Client: The target is a BolA/IbaG family iron-sulfur metabolism protein from Myxococcia.

Target sequence: MSVHLTTYSGDINDAIRTAITAKLPDAVVEVGGGGGHWTLVVTSAAFAGQSMLASHRLVMAAIAHLMAGDGAPVHAVDKLTTRTP

Starting binder: QSLLEEAVNIVNVLEAFYPNGYEYFVDKKQLDKLLDVVEKNENDIKKIIKELKKLVKDMKKKKEFKSKEAKKSKSEIMKKSYDLIEKVEKSQ

Consultant: All structures and effects on binding discussed here are computed rather than measured.

Client: With the starting binder as the reference, what does p.Val8Tyr do?

Consultant: It is predicted to leave binding about the same. Val8, in the binder's first helix, rests against target Met52 and Leu53, and tyrosine does likewise, so the larger ring seems to add little. Elsewhere, binder Phe17 reaches target Met67 while binder Leu35 leaves target Leu53.

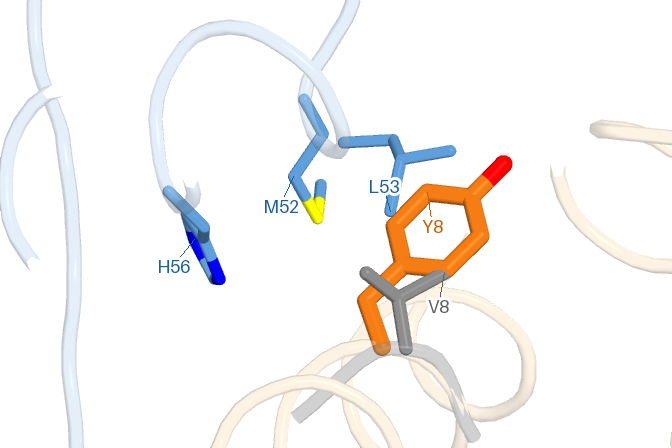
Binder p.Val8Tyr near target Met52, Leu53 and His56, with the old binder laid onto the new pose, the old side chain gray, the new one orange and target residues blue. In every panel, a dashed line is a polar contact in that particular model; the discussion ignores those that don't recur across predictions.

Client: And p.Glu15Trp, in the same helix?

Consultant: The change is predicted to be harmless, though no help. Glutamate forms a salt bridge with target Arg57, whereas tryptophan lies against that arginine, which may compensate in this setting. The reference stays.

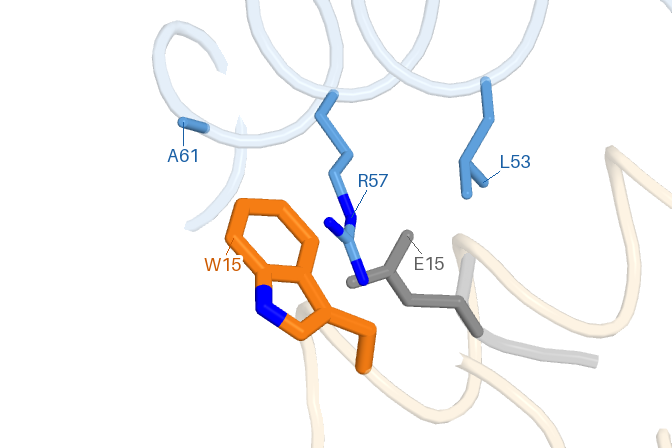
Binder p.Glu15Trp with target Leu53, Arg57 and Ala61.

Client: What about p.Glu39Asp, in the second helix?

Consultant: This is predicted to strengthen binding, and it becomes the reference. Glutamate only grazes target Leu53, and the shorter aspartate grazes Leu53 and Ser51, which hardly explains the gain. The benefit may be indirect: binder Gln1 now meets target Lys79 and binder Phe17 meets target Met67 and His75, although binder Asn12 loses its hydrogen bond to target His56.

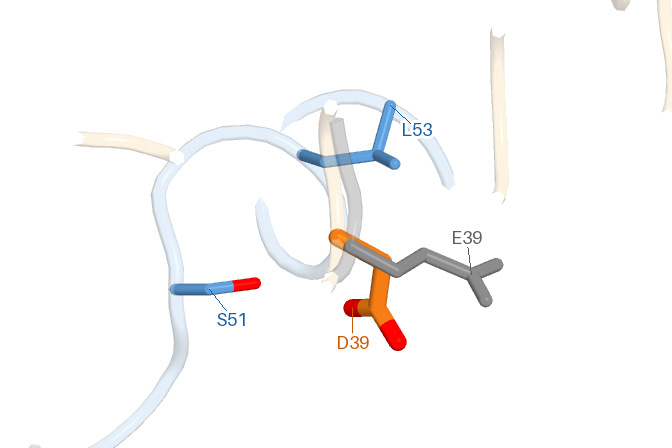
Binder p.Glu39Asp beside target Ser51 and Leu53, with the old binder laid onto the new pose.

Client: How do p.Leu35Ser, p.Glu42Asp and p.Lys80Tyr fare together?

Consultant: They are predicted to weaken binding. In the second helix, Ser35 trades leucine's nonpolar contact with target Leu53 for a hydrogen bond to target Arg57. In a binder loop, Asp42 loses glutamate's contact with target Ser51 and its hydrogen bonds to the Met52 and Leu53 backbone. In the fourth helix, Tyr80 gives up lysine's salt bridge and backbone hydrogen bond with target Asp78. No single change can be blamed.

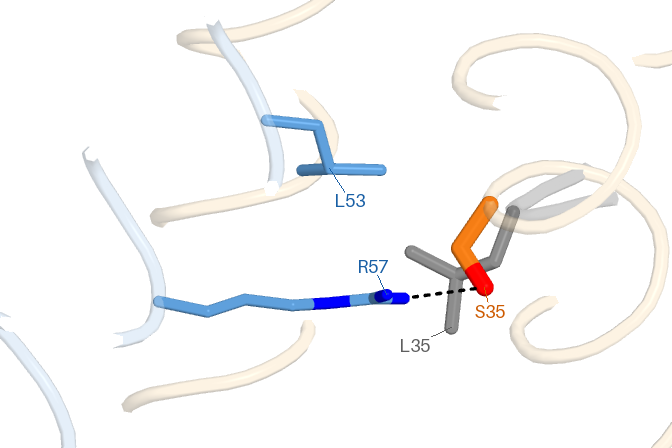
Binder p.Leu35Ser with target Leu53 and Arg57.

Client: Suppose p.Lys80Tyr comes with p.Val11Leu and p.Glu69Asn.

Consultant: That variant is predicted to diminish binding sharply. In the reference, binder Val11 brushes target Leu53, binder Glu69 hydrogen-bonds to target His75, and binder Lys80 pairs with target Asp78. The variant has no reliable modelled position on the target, so its contacts cannot be read. Both variants carrying Tyr80 fare worse, which makes it a suspect without isolating it.

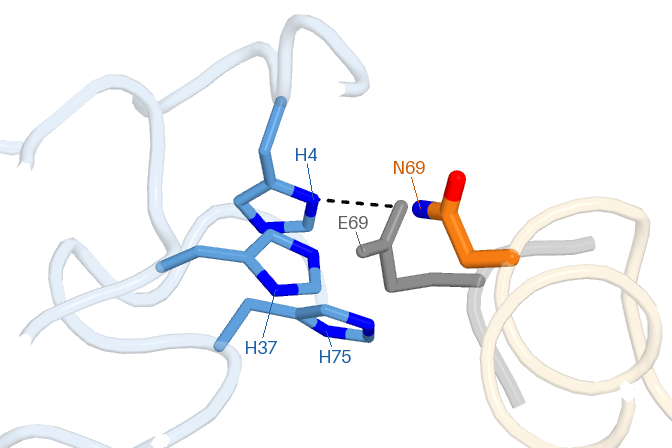
Binder p.Glu69Asn with target His4, His37 and His75.

Client: What does p.Glu69Ala do alone?

Consultant: Binding is predicted to be essentially unchanged, and the reference stands. Alanine, in the fourth helix, gives up both the hydrogen bond and the close contact with target His75. That interaction looks dispensable, so its loss alone probably does not explain the previous result.

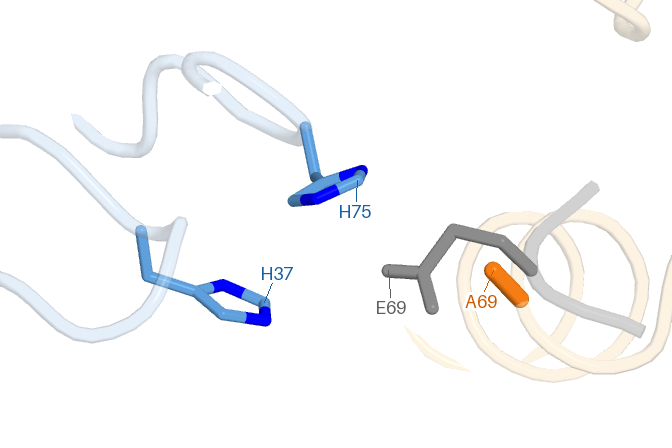
Binder p.Glu69Ala with target His37 and His75.

Client: Back in the first helix, how about p.Asn9Glu?

Consultant: It is predicted to be harmful. Asparagine hydrogen-bonds to target His56, while glutamate finds no lasting partner. Binder Asn12 picks up His56, but binder Gln1, Glu5 and Ala16 lose target Lys79, Thr81 and Met60, respectively. A neutral amide, able to donate as well as accept hydrogen bonds, may fit here better than a longer acid.

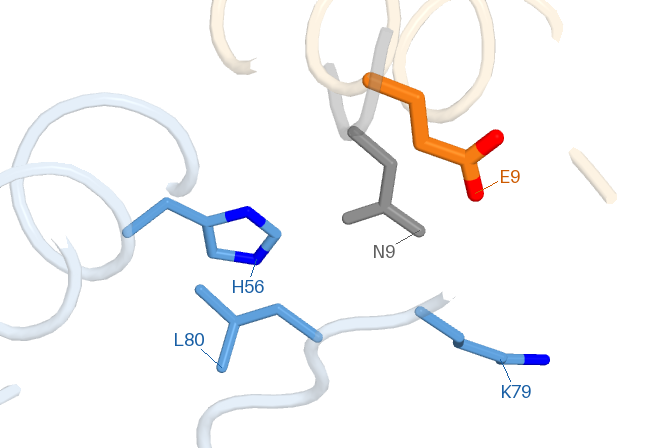
Binder p.Asn9Glu with target His56, Lys79 and Leu80.

Client: What happens with p.Gln1Lys, p.Glu42Tyr and p.Ser73Thr?

Consultant: Together they are predicted to weaken binding greatly. In the reference, Gln1 at the binder's tip touches target Lys79, binder Glu42 engages target Ser51 through Leu53, and Ser73 in the fourth helix has no persistent partner. The variant cannot be placed with confidence, so charge repulsion at position 1 or crowding by the other two remains a guess.

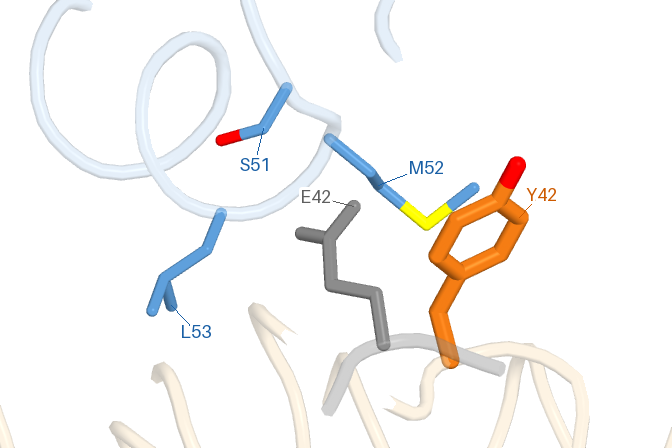
Binder p.Glu42Tyr with target Ser51, Met52 and Leu53.

Client: And p.Asn20Ala, at the end of the first helix?

Consultant: This change is predicted to diminish binding. Asparagine lightly touches target Met67, Ala68 and Gly69, and alanine loses that touch. Contacts also shift elsewhere, with binder Leu4 gaining target Met52 and binder Ala16 losing target Met60, among others. The amide may help seat this end of the helix, though such faint contacts are an incomplete explanation.

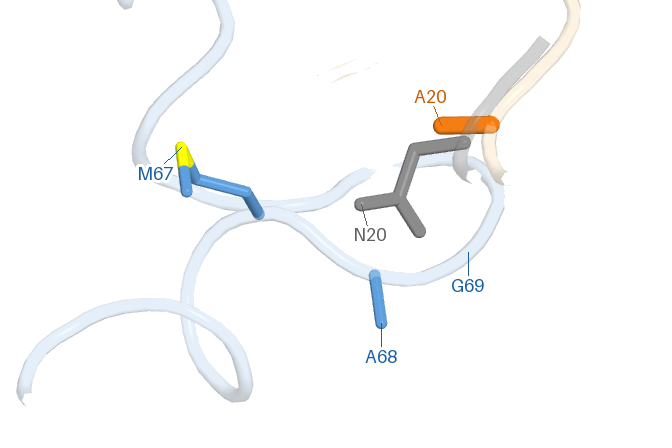
Binder p.Asn20Ala with target Met67, Ala68 and Gly69.

Client: What of p.Glu5Asp, p.Glu15Asp and p.Phe17Leu, all in that helix?

Consultant: The combination is predicted to be very harmful, and no dependable bound arrangement emerges. In the reference, Glu5 touches target Met52 and hydrogen-bonds to Thr81, Glu15 pairs with target Arg57, and Phe17 nestles against target Met67, His75 and Ala76. Each replacement is smaller and might fall short of its partners, but their effects cannot be separated.

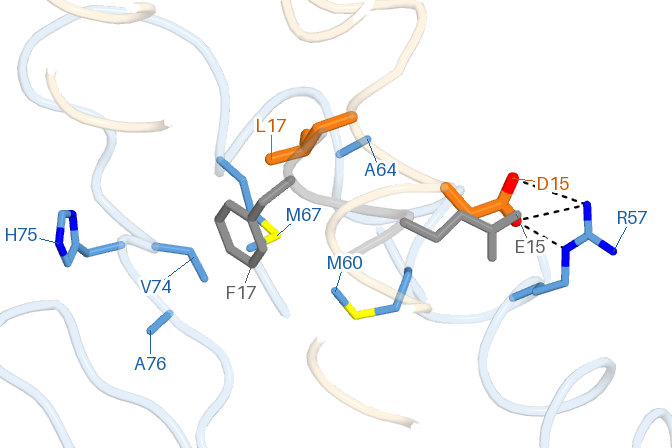
Binder p.Phe17Leu and p.Glu15Asp with target Arg57, Met60, Ala64, Met67, Val74, His75 and Ala76.

Client: How does p.Ser73Val fare by itself?

Consultant: It is predicted to diminish binding severely, leaving the binder's placement uncertain. Serine has no regular target contact in the reference, so contacts do not explain this. Valine and the earlier threonine both branch close to the backbone, which may crowd the site or disturb the fourth helix.

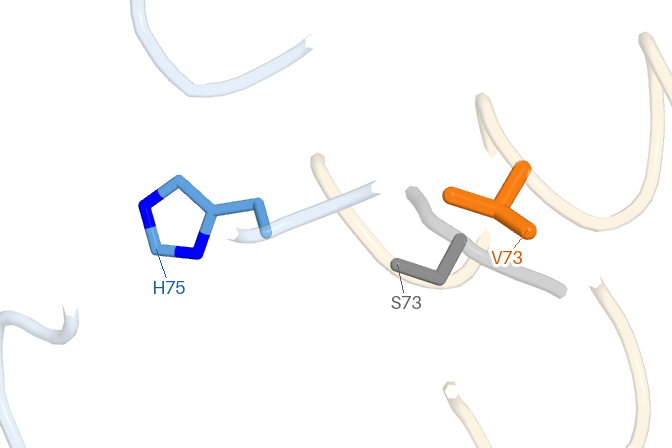
Binder p.Ser73Val with target His75.

Client: What does p.Glu15Trp do now that the reference carries Asp39?

Consultant: Here it is predicted to weaken binding. Tryptophan again replaces the salt bridge to target Arg57 with plain contact, and binder Gln1 loses target Lys79. The same swap is neutral in the starting binder, so its cost seems to depend on the surrounding interface. Glu15 stays.

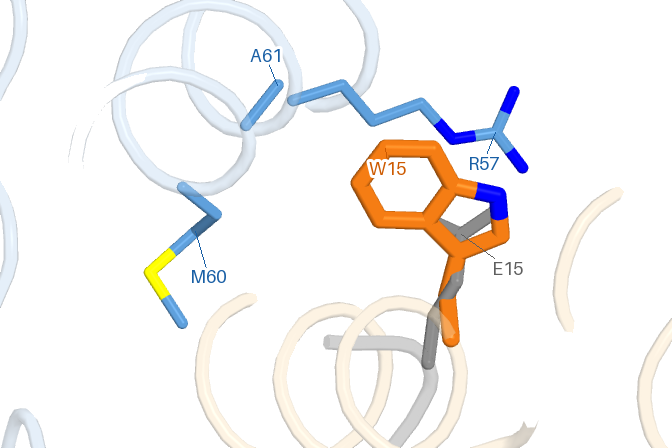
Binder p.Glu15Trp with target Arg57, Met60 and Ala61.

Client: And p.Glu42Gly, in the loop?

Consultant: It is predicted to make little difference to binding, and is not kept. Glycine abandons target Ser51 and the hydrogen bonds to the Met52 and Leu53 backbone, and binder Gln1 again leaves target Lys79. These contacts appear expendable, so losing them is unlikely by itself to explain the variants with Asp42 or Tyr42.

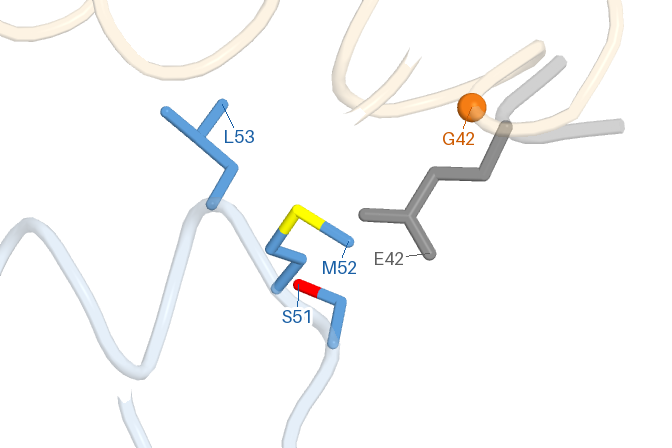
Binder p.Glu42Gly with target Ser51, Met52 and Leu53.

Client: What about p.Pro19Phe, late in the first helix?

Consultant: That is predicted to boost binding, and it joins Asp39 in the new reference. Proline makes no sustained contact, whereas phenylalanine lies against target Ala64 and Met67, and its backbone hydrogen-bonds to that of target Gly69. Covering this nonpolar patch and freeing the backbone from proline's ring could both help. Binder Asn9 also gains a hydrogen bond to the target Leu80 backbone, while binder Phe17 leaves target Met67 and His75.

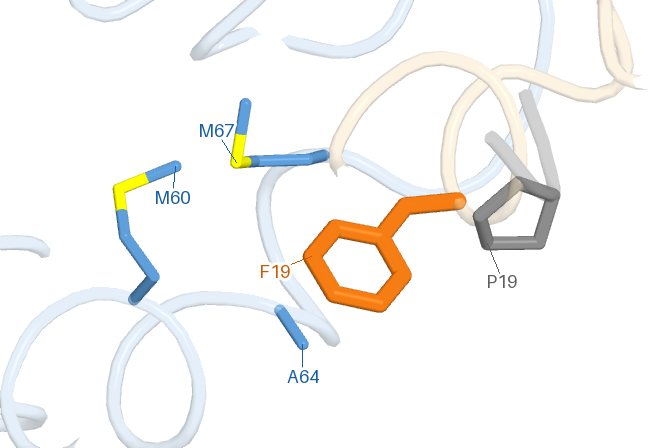
Binder p.Pro19Phe near target Met60, Ala64 and Met67, with the old binder laid onto the new pose.

Client: How do p.Val8Gly, p.Glu76Tyr and p.Lys80Arg do together?

Consultant: They are predicted to strengthen binding substantially, and all three enter the reference. Val8 sits against target Met52, Leu53 and His56, while glycine only skims the latter two. In the fourth helix, Glu76 merely brushes target His37, but tyrosine rests against it and hydrogen-bonds to target Asp78. Arg80 hydrogen-bonds to the Asp78 backbone, without lysine's salt bridge.

Binder Leu4, Val13 and Phe17 also gain target Leu53, Ala76 and His75, respectively, though some other contacts lapse. Glycine may let the first helix settle differently, and tyrosine removes a negative charge near the target's aspartate, but neither can be credited alone.

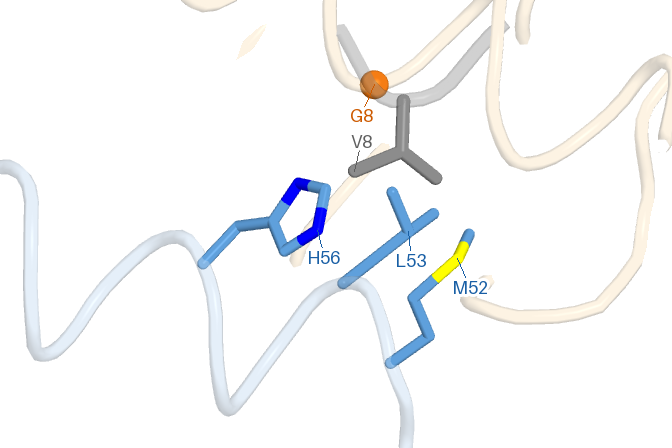
Binder p.Val8Gly with target Met52, Leu53 and His56.

Client: And p.Leu35Tyr with p.Glu69Ala and p.Tyr76Gln?

Consultant: This set is predicted to be harmless but no improvement, so the reference holds. Leu35 grazes target Arg57, while tyrosine leans on both Arg57 and Leu53. Ala69 loses glutamate's hydrogen bond, by now to target His4. Gln76 keeps only a faint touch on target His37 and drops the bond to Asp78. Binder Tyr22 gains target Asp70, while binder Leu4 and Glu5 leave target Met52. Gains may offset losses, or Tyr76 may not be essential.

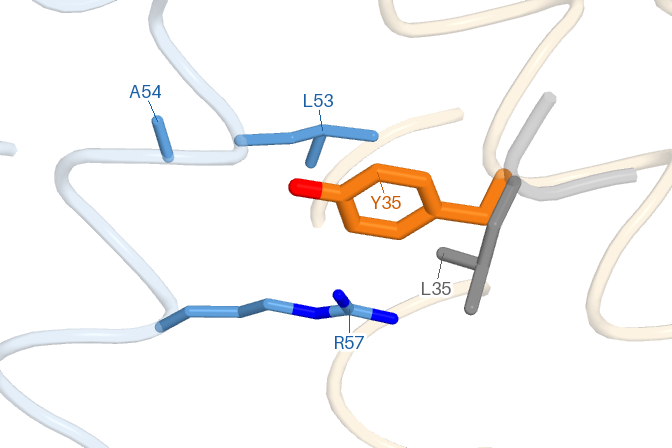
Binder p.Leu35Tyr near target Leu53, Ala54 and Arg57, with the old binder laid onto the new pose.

Client: Which design comes out best overall?

Consultant: The one carrying p.Val8Gly, p.Pro19Phe, p.Glu39Asp, p.Glu76Tyr and p.Lys80Arg. It is predicted to bind far better than the start, with a confidently modelled interface.

Final binder: QSLLEEAGNIVNVLEAFYFNGYEYFVDKKQLDKLLDVVDKNENDIKKIIKELKKLVKDMKKKKEFKSKEAKKSKSYIMKRSYDLIEKVEKSQ

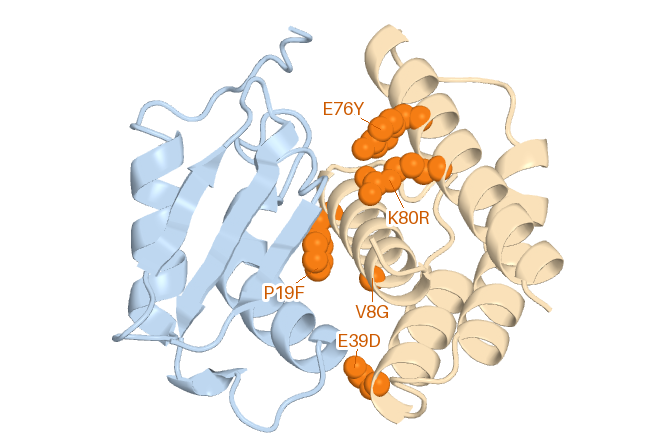
The whole final complex, with the target pale blue, the binder pale orange and side chains that differ from the start as orange spheres.

Client: So what does this target want from a binder?

Consultant: The predictions favor an interface carried mainly by the first helix, with nonpolar side chains along it. Binder Leu4 covers target Met52 and Leu53, helped at Leu53 by Val38 from the second helix. Binder Val13 meets target Ala76, Phe17 meets target His75, and Phe19, the clearest direct gain, covers target Met67.

Among the binder's polar positions, they favor asparagine at 9 for the target Leu80 backbone, asparagine at 20 for target His75 and the backbone around Met67, and glutamate at 15 facing target Arg57. Binder Asn12 bonds to target His56, though it is never varied. Aspartate is preferred at 39 and serine at 73, which finally bonds to target His75. Gly8, Tyr76 and Arg80 are favored as a set, the last two engaging target Asp78. Binder positions 42 and 69 can lose their side-chain contacts at little predicted cost.

The predictions disfavor proline at 19, glutamate at 9, alanine at 20, valine at 73 and, once Asp39 is present, tryptophan at 15. Tyrosine at 80, threonine at 73 and the combined shortening of 5, 15 and 17 also call for caution, though that evidence comes only from changes made together.